Designing a binder for a DUF6508 domain-containing protein

Target, a DUF6508 domain-containing protein from Actinomycetes: MDAIPLIAAGIELLESGYVVEWTPSRETASGTITMPYPRYDSRLLEALSSASQLVGTDFDYVSHVDEVAGLNVKEMSRANLSTFLTWVQRSERFCDGAIDGFVQDGRVLQALRRAIELGSNAGARPMS
Starting antibody, heavy then light chain, each numbered straight through from its own first residue: VH: EVQLVESGGGLVQPGGSLRLSCAASGFISSFDDIVWVRQAPGKGLEWVAFIDLNIDNKYYADTMKGRFTISRDNSKNTLYLQMNSLRAEDTAVYYCTREEYYRGRFDVWGQGTLVTVSS VL: DIQMTQSPSSLSASVGDRVTITCSASSSVTYVYWYQQKPGKSPKPWIYRTSYLESGVPSRFSGSGSGTDFTLTISSLQPEDFATYYCQHFGIFTATFGQGTKVEIK

Here is the predicted structure of the unmutated complex.
């Protein structure tokens, strides 16, 4: 599947006022307590993955995260955006709701828009 | 209900090659990771390699780099582990497992397939 | 790489005993995951994010710890708890398992 339509669907979702749903805490049959955790819409997750397909994945993002953390997402280079998108997506493994934090502060929407710009050559010369 | 089934194990000589398969049934999200984990006889679990199903990114443990290659056939919902230049220490049961994207745990495991590297 | 070291490597205990397995990381980690494996079977997820039991895991199991030191405890050992238990940590794109602790019932 072409990445750009999937990214655009995520942008449309976010622009419609999408709010991340969190599961409630509940007690299981064995007596344990489940933690609340986010249920992200598949369109959001697909858009993030497709954006990384388009601009790349930074497998060494931990050493680069300080560089991108303060940058304006709308103006990031391809390399910086790949670091940022990797950071956003992999952070969820260490903190439930990490992606929701980036959604709420507007940086996911900015990153998806920037990925389309970079992937469509909107910010680069058409030749070379 | 997701199921993973490994196949392709067997006896192979040192320096030989073998291709393992991991067939998935049921729903697997395009943004889940599939991970190969192995276990030598009487030993513990060792991570081998992963593939991000959405963007086809692949990562290998340092001891396997250059010898093992992951590939997939989306038409058959199957992943492959191509193992080359096999050594006796590669003898193990090989599992494929799913790492659930947003919860970060190995929640679905196959039954395993045995690879024996012996003269 | 972070190394995960389990202690003891094996133990024998009687039904009803309290059993404690430790898992030590070579440097600070956020969460530890535990798996139960019975002979001839694939591992089963058992405890996630240090202290939360997977569905169907009996309440006699508990997990705790922080920083570099983590434990799995069985408050009253039962015959079905005979198994090997593995701790595990996720790196960014990798996973590291402890060497395992085999629990044998006398």
């Amino acid at each position: 599947m072409d990445a750009i339509p999937l990214i655009a669907a995520g942008i449309e979702l976010l622009e419609s006022g999408y709010v991340v749903e969190w599961t409630p805490s509940r007690e299981t049959a064995s007596g344990t307590i489940t933690m609340p955790y986010p249920r992200y819409d598949s369109r959001l997750l697909e858009a993030l993955s497709s954006a990384s397909q388009l601009v790349g994945t930074d497998f060494d993002y931990v050493s680069h995260v300080d560089e991108v953390a303060g940058l304006n997402v709308k103006e990031m280079s391809r390399a910086n955006l790949s670091t940022f998108l990797t950071w956003v997506q992999r952070s969820e493994r260490f903190c439930d709701g990490a992606i929701d934090g980036f959604v709420q502060d507007g940086r996911v929407l900015q990153a998806l828009r920037r990925a389309i710009e970079l992937g469509s050559n909107a910010g680069a010369r058409p030749m070379s | 209900e997701v199921q993973l089934v490994e196949s392709g194990g067997g006896l192979v000589q040192p320096g030989g090659s073998l291709r393992l398969s991991c067939a998935a049934s049921g729903f697997i999200s395009s943004f889940d990771d599939i991970v190969w984990v192995r276990q030598a006889p009487g030993k513990g679990l060792e991570w081998v390699a992963f593939i991000d199903l959405n963007i086809d990114n692949k990562y290998y443990a340092d001891t396997m780099k250059g010898r093992f290659t992951i590939s997939r056939d989306n038409s058959k919902n199957t992943l492959y582990l191509q193992m080359n230049s096999l050594r006796a220490e590669d003898t193990a049961v090989y599992y494929c497992t799913r790492e659930e994207y947003y919860r970060g745990r190995f929640d679905v495991w196959g039954q395993g397939t045995l690879v024996t590297v012996s003269s | 790489d972070i190394q995960m070291t389990q202690s003891p490597s094996s133990l024998s205990a009687s039904v009803g005993d309290r059993v404690t397995i430790t898992c030590s990381a070579s440097s600070s980690v956020t969460y530890v995951y535990w798996y139960q494996q019975k002979p001839g079977k694939s591992p089963k997820p058992w405890i996630y994010r240090t202290s939360y039991l997977e569905s169907g895991v009996p309440s006699r199991f508990s997990g705790s710890g922080s920083g570099t030191d983590f434990t799995l405890t069985i408050s009253s050992l039962q015959p079905e708890d005979f198994a090997t238990y593995y701790c595990q940590h996720f790196g960014i794109f990798t996973a590291t398992f402890g060497q395992g602790t085999k629990v044998e019932i006398k």

Every structure here is modelled and every binding outcome is predicted from such models; none of it has been measured.

Trial 1. Three substitutions go into the starting antibody, which is the first working design: heavy I55R in CDR-H2, heavy R103G in CDR-H3 and light Y48G in the framework. The model cannot place this antibody reliably on the target, so what the old residues touch is unknown. I55 is greasy, R103 is charged and Y48 is a broad aromatic. Would the three together strengthen how the binder grips the target?

Result: No, the grip is predicted to weaken. The variant has no reliable placement either, so no contact explains the drop, and the three substitutions cannot be told apart. The working design stays as it was.

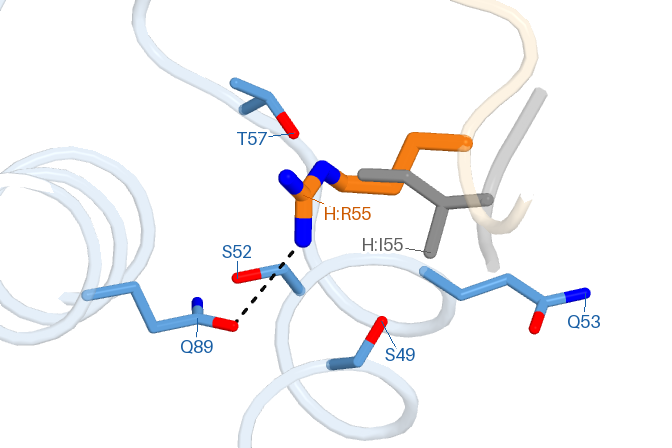
Close-up of heavy I55R, with the old side chain in gray, the new one in orange and target residues S49, S52, Q53, T57 and Q89 in blue. Only one of the repeated predictions is pictured each time, with dashes for its possible hydrogen bonds; only those that persist from model to model count as bonds in the text.

Trial 2. Heavy I55R is tried again, now with light F93G, which strips a large aromatic side chain from CDR-L3. The contacts of both old residues are still unknown. Pick the right word for this variant's binding: stronger or weaker?

Result: Weaker, by prediction. The pose remains uncertain. Losing two hydrophobic side chains at once could plausibly cost affinity, but that is a guess from chemistry rather than from contacts. The working design is unchanged.

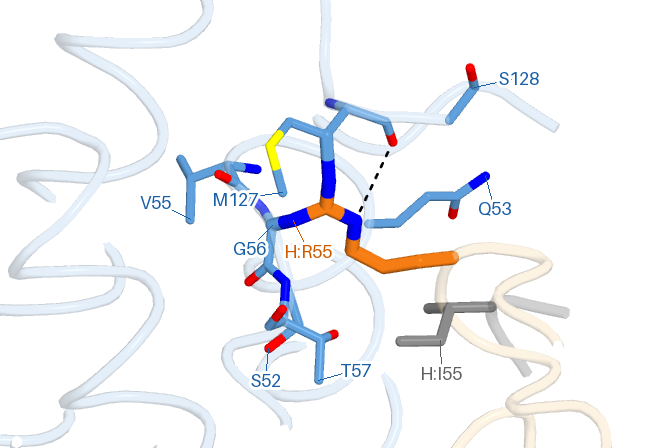
Close-up of heavy I55R beside target residues including S52, Q53, T57 and M127.

Trial 3. Heavy N57I swaps a polar CDR-H2 residue for a greasy one, and light I92F puts an aromatic ring in place of an aliphatic chain in CDR-L3. Neither old residue has a known partner. Does this variant enhance binding of the binder to the target?

Result: No, binding is predicted to be essentially unaltered. With no dependable pose before or after, the model cannot say whether both substitutions are neutral or whether one offsets the other. Neither is carried forward.

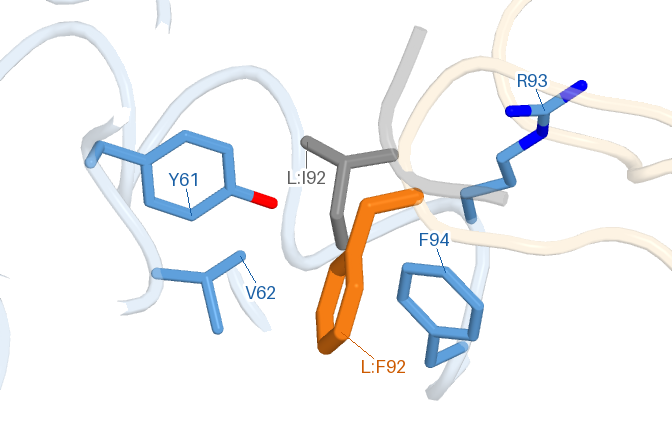
Close-up of light I92F beside target residues Y61, V62, R93 and F94.

Trial 4. Heavy N54L in CDR-H2 and heavy R103L in CDR-H3 both replace polar side chains with leucine, while light R49N in CDR-L2 gives up a positive charge. The old contacts remain unresolved. Does the variant outperform the working design at binding?

Result: No, it is predicted to underperform. All three substitutions remove polarity or charge, which may matter, but the uncertain models show no lost contact to confirm it. The working design stands.

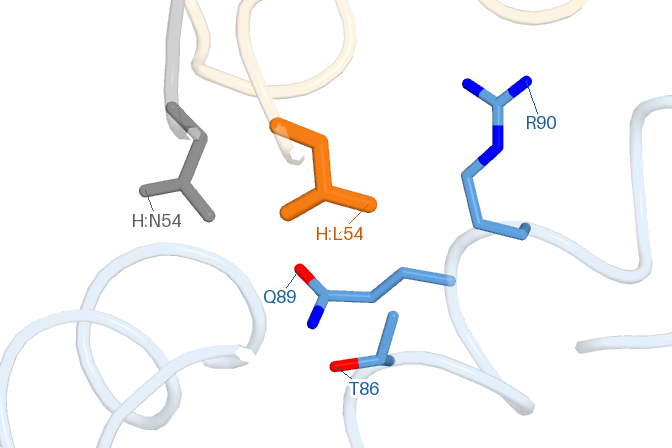
Close-up of heavy N54L, the old binder laid onto the new pose, with target residues T86, Q89 and R90.

Trial 5. The heavy chain takes three substitutions: N57W in CDR-H2, then Y102F and G104W in CDR-H3. Two add a bulky indole and the third only removes a hydroxyl. What the old residues touch is still not known. Relative to the working design, is this variant a tighter or a looser binder of the target?

Result: Neither; the predicted affinity roughly matches the reference. The added aromatic surface brings no predicted gain, and without a trustworthy pose the reason stays open. Nothing is carried forward.

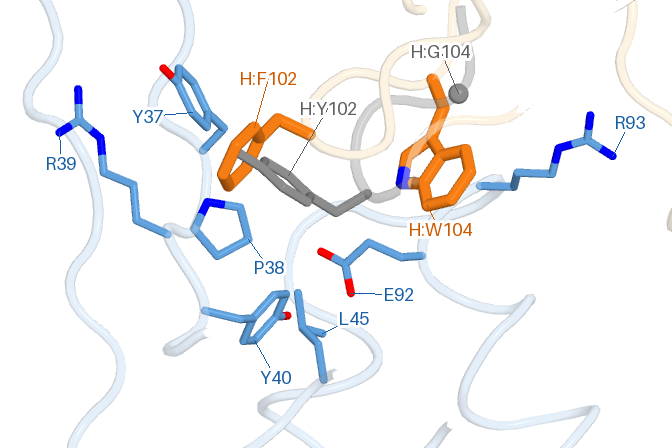
Close-up of heavy Y102F and heavy G104W beside target residues including Y37, Y40, L45, E92 and R93.

Trial 6. Heavy F31L trims an aromatic ring to a branched aliphatic chain in CDR-H1, and light T30S removes a methyl group in CDR-L1. The old partners are again unknown. Kindly let me know what you would expect this pair to do to the strength of binding, if anything.

Result: Probably strengthen it, according to the prediction. The contacts can now be read: heavy L31 rests against target L45, and light S30 makes a slight contact with F94. Leucine against leucine is a good hydrophobic match, though the old contacts are not there for comparison. Both substitutions join the working design.

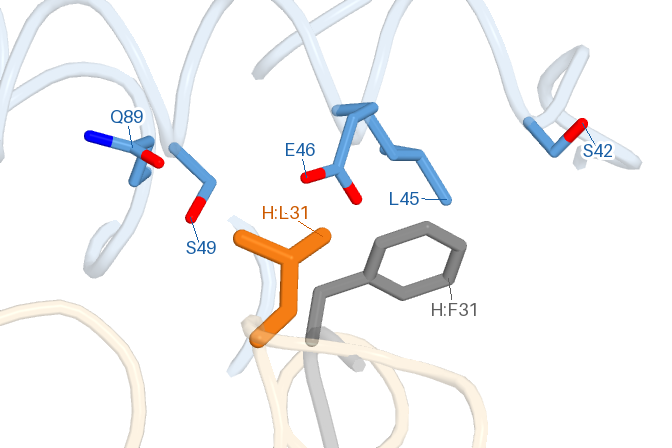
Close-up of heavy F31L beside target residues S42, L45, E46, S49 and Q89.

Trial 7. Light Y31K replaces a CDR-L1 tyrosine that lies against target F94, and light T94S trims a CDR-L3 threonine that only grazes R93. Would the two together strengthen how the binder grips the target?

Result: Yes, binding is predicted to strengthen by a large margin. Light K31 forms a salt bridge with target D96 and hydrogen-bonds to the backbone of E92, while the backbone of light S94 hydrogen-bonds to R93. The whole pose shifts: heavy F50 now meets R93, heavy N54 meets Q53 and heavy Y59 meets V62, while light R49 loses its hydrogen bond to the backbone of E92. Lysine's positive charge opposite D96 is a likely contributor, but the shared credit cannot be divided. Both substitutions are kept.

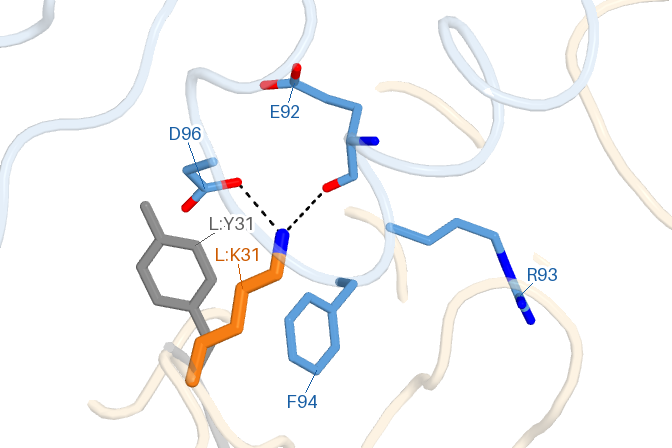
Close-up of light Y31K, the old binder laid onto the new pose, with target residues E92, R93, F94 and D96.

Trial 8. Light S30D brings a negative charge to a CDR-L1 serine whose side chain hydrogen-bonds to the backbone of target F94. Light S51I puts a greasy, larger side chain where a CDR-L2 serine sits against T34. Pick the right word for this variant's binding: stronger or weaker?

Result: Weaker, and by a wide predicted margin. The model no longer places the binder reliably, so the new contacts cannot be read and the fault cannot be assigned to either substitution. The working design keeps both serines.

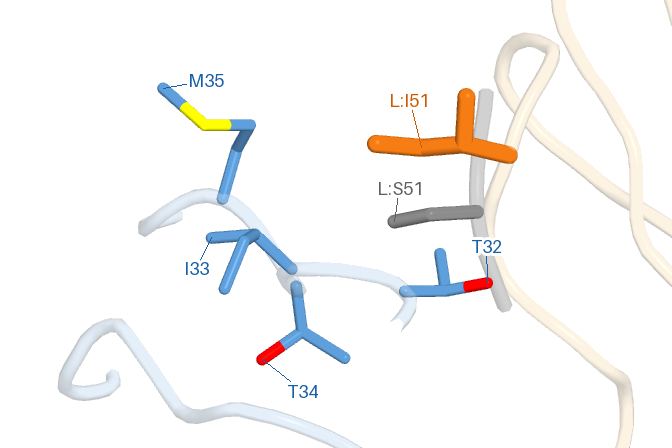
Close-up of light S51I beside target residues T32, I33, T34 and M35.

Trial 9. Light Y52W enlarges a CDR-L2 tyrosine that packs against target T34 and Y37 and hydrogen-bonds to the backbone of M35. Light S94A removes the hydroxyl of a CDR-L3 serine whose backbone hydrogen-bonds to R93. Does this variant enhance binding of the binder to the target?

Result: No, it is predicted to reduce binding sharply. Light W52 keeps its hydrogen bond and even reaches T23 and M35 as well, but light A94 merely grazes R93. On the heavy chain, F50 loses R93 and N54 loses both S49 and its hydrogen bond to Q53. The extra bulk of tryptophan may cost more across the interface than it earns locally. The working design is unchanged.

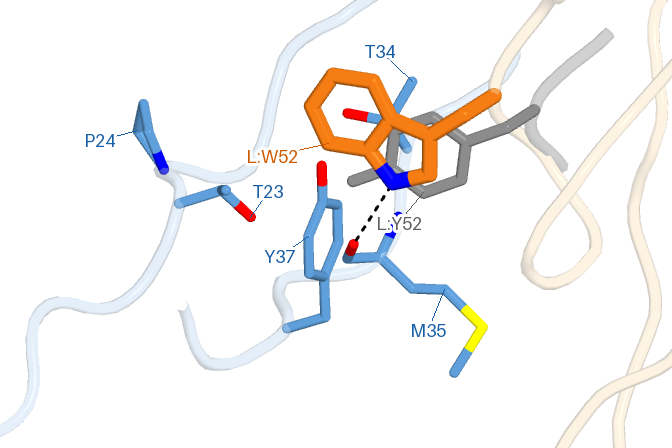
Close-up of light Y52W beside target residues T23, P24, T34, M35 and Y37.

Trial 10. Heavy Y101L replaces a CDR-H3 tyrosine that lies against target L45. Heavy R103E reverses the charge of a neighbor with no steady partner, and light F90N swaps a CDR-L3 phenylalanine that packs against R93 for a polar residue. Does the variant outperform the working design at binding?

Result: Yes, it is predicted to outperform. Heavy L101 now packs against R90 and R93, and light N90 still covers R93 while adding a hydrogen bond to it. Heavy Y102 gains contact with Q89, E92 and I99, and heavy E103 still finds no steady partner. Asparagine can hydrogen-bond to an arginine where a phenylalanine side chain cannot, which probably helps. All three substitutions enter the working design.

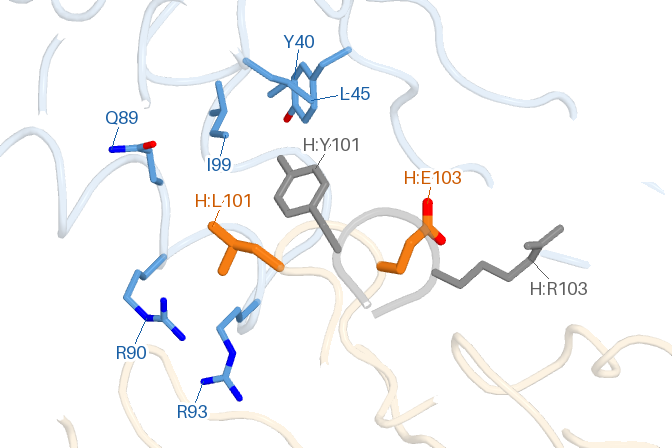
Close-up of heavy Y101L and heavy R103E beside target residues including L45, Q89, R90, R93 and I99.

Trial 11. Heavy D33G removes a CDR-H1 aspartate that forms a salt bridge with target R90. Heavy N57V replaces a CDR-H2 asparagine that packs against Y61 and hydrogen-bonds to T86. Relative to the working design, is this variant a tighter or a looser binder of the target?

Result: Looser, by a large predicted margin. Heavy G33 has no steady contact, and heavy V57 touches only T57. Heavy F50, N54 and Y59 also lose R93, S49 and R90 respectively, and new light-chain contacts from I92 to Y61 and F93 to T86 do not make up for it. Losing the charge that faces R90 is a likely part of the cost. The working design remains.

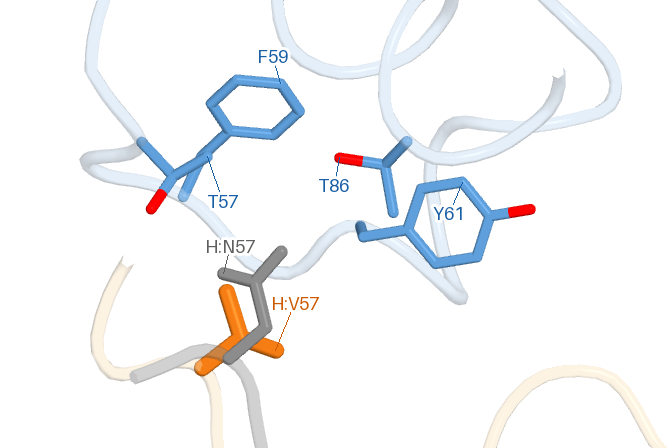
Close-up of heavy N57V beside target residues T57, F59, Y61 and T86.

Trial 12. The heavy chain takes K58S in CDR-H2, at a residue without a steady contact, plus L101N and Y102G in CDR-H3. L101 packs against target R90 and R93, and Y102 against L45, Q89, E92 and I99. Kindly let me know what you would expect the three to do to the strength of binding, if anything.

Result: Probably weaken it, and greatly, the prediction says. Heavy N101 has no steady partner and heavy G102 only brushes R90 and R93. A new salt bridge from heavy D52 to R90 does not rescue the design. The loss of side-chain surface in CDR-H3 is the likely reason, though the two loop substitutions are not separated. None is kept.

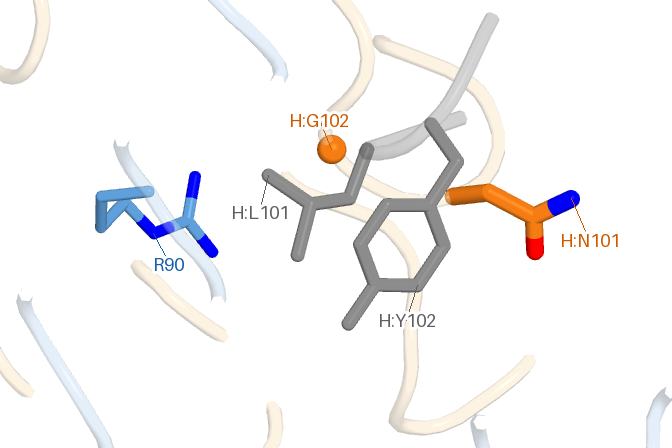
Close-up of heavy L101N and heavy Y102G, the old binder laid onto the new pose, with target residue R90.

Trial 13. Heavy D33E lengthens the CDR-H1 acid that pairs with target R90, and heavy L101K puts a positive charge in place of the leucine that packs against R90 and R93. Would the two together strengthen how the binder grips the target?

Result: No, the grip is predicted to weaken. Heavy E33 keeps the salt bridge, but heavy K101 moves to Q89, where it packs and hydrogen-bonds. Contacts from heavy F50 to R93, N57 to Y61 and Y59 to R90 disappear. A lysine is probably unwelcome near two arginines, since like charges repel. The working design is unchanged.

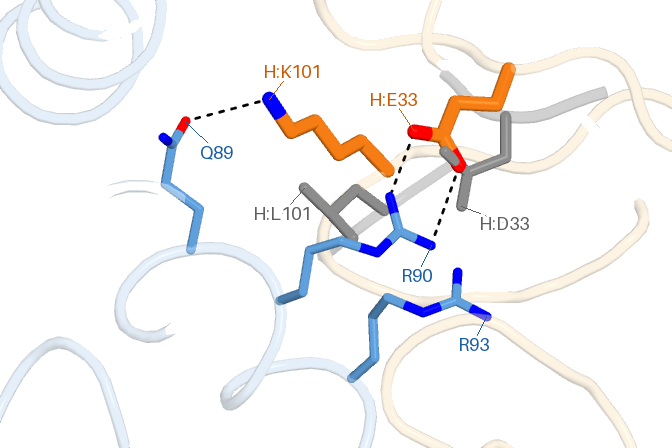
Close-up of heavy D33E and heavy L101K beside target residues Q89, R90 and R93.

Trial 14. Light S51W puts a large aromatic at a CDR-L2 serine that lightly touches target T28, T32, I33, T34 and M35. Light S94T adds a methyl group to the CDR-L3 residue whose backbone hydrogen-bonds to R93. Pick the right word for this variant's binding: stronger or weaker?

Result: Weaker, by prediction. Light W51 packs firmly on T28, T34 and M35, and light T94 keeps the backbone hydrogen bond. Yet heavy F50 loses R93, N54 loses S49 and I55 loses Q53. The tryptophan's size may disturb the heavy chain's fit, so its local gain does not pay. The working design stays.

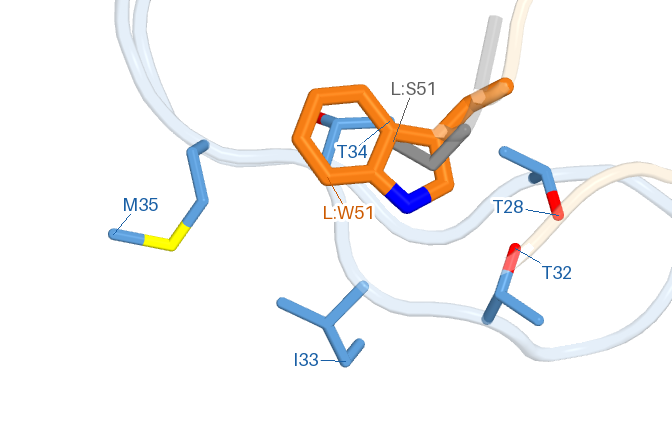
Close-up of light S51W beside target residues T28, T32, I33, T34 and M35.

Trial 15. Heavy D33A removes the acid paired with target R90, and light N90E replaces the asparagine that packs against and hydrogen-bonds to R93 with an acid. Does this variant enhance binding of the binder to the target?

Result: No, it is predicted to reduce binding severely. Heavy A33 has no steady contact. Light E90 still packs against R93 but loses the hydrogen bond, and no salt bridge replaces it. Heavy F50 and N54 also lose their contacts with R93, S49 and Q53. The missing charge opposite R90 is again a likely factor, although the two substitutions are not separated.

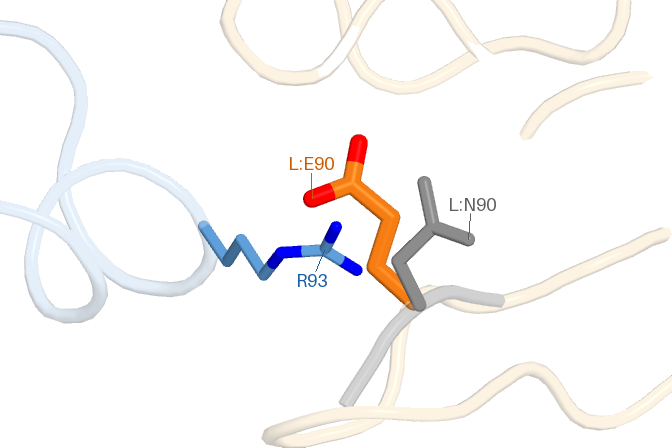
Close-up of light N90E, the old binder laid onto the new pose, with target residue R93.

So which design is best overall? It is the one from trial 10, predicted to bind far better than the starting antibody. It carries heavy F31L, Y101L and R103E and light T30S, Y31K, F90N and T94S.

Best design, heavy then light chain: VH: EVQLVESGGGLVQPGGSLRLSCAASGFISSLDDIVWVRQAPGKGLEWVAFIDLNIDNKYYADTMKGRFTISRDNSKNTLYLQMNSLRAEDTAVYYCTREELYEGRFDVWGQGTLVTVSS VL: DIQMTQSPSSLSASVGDRVTITCSASSSVSKVYWYQQKPGKSPKPWIYRTSYLESGVPSRFSGSGSGTDFTLTISSLQPEDFATYYCQHNGIFSATFGQGTKVEIK

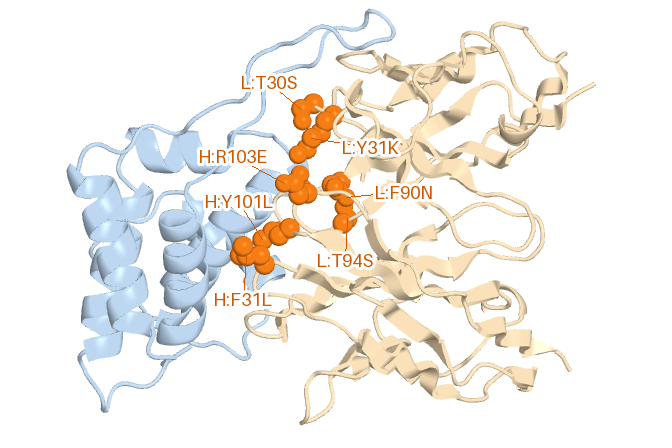
The whole final complex, with the target in pale blue, the binder in pale orange and the side chains that differ from the start as orange spheres.

What does this target want from a binder? The predictions favor matching its charges. Target R90 and R93 call for acids: heavy D33 pairs with R90 and heavy E99 with R93. Both trials that remove the charge at heavy 33 fare far worse, each alongside another substitution. Target D96 calls for positive charge, supplied by light K31 and R49.

Around those charges, the predictions favor a snug mix of greasy and polar side chains. Heavy L101 covers both arginines, and asparagine or lysine there appears only in weaker variants. Heavy Y102 spans L45, Q89, E92 and I99, so a large aromatic seems suitable. Heavy N54 and N57 do best as polar residues in the final pose, hydrogen-bonding to Q53 and T86, though early swaps at 57 look neutral. Light N90 suits R93 better than glutamate appears to, and light F93 fills a greasy patch at V62 and V65.

What is best avoided? Bulk in CDR-L2 looks risky: tryptophan at light 51 or 52 adds local contacts, yet both variants are predicted to be weaker. Light S30 is best left small and uncharged, and heavy I55 is best left greasy. Light 94 grips R93 through its backbone, so its side chain may matter less. Most of these substitutions were tried in combination, so each lesson about a single position is a lead to test, not a settled rule.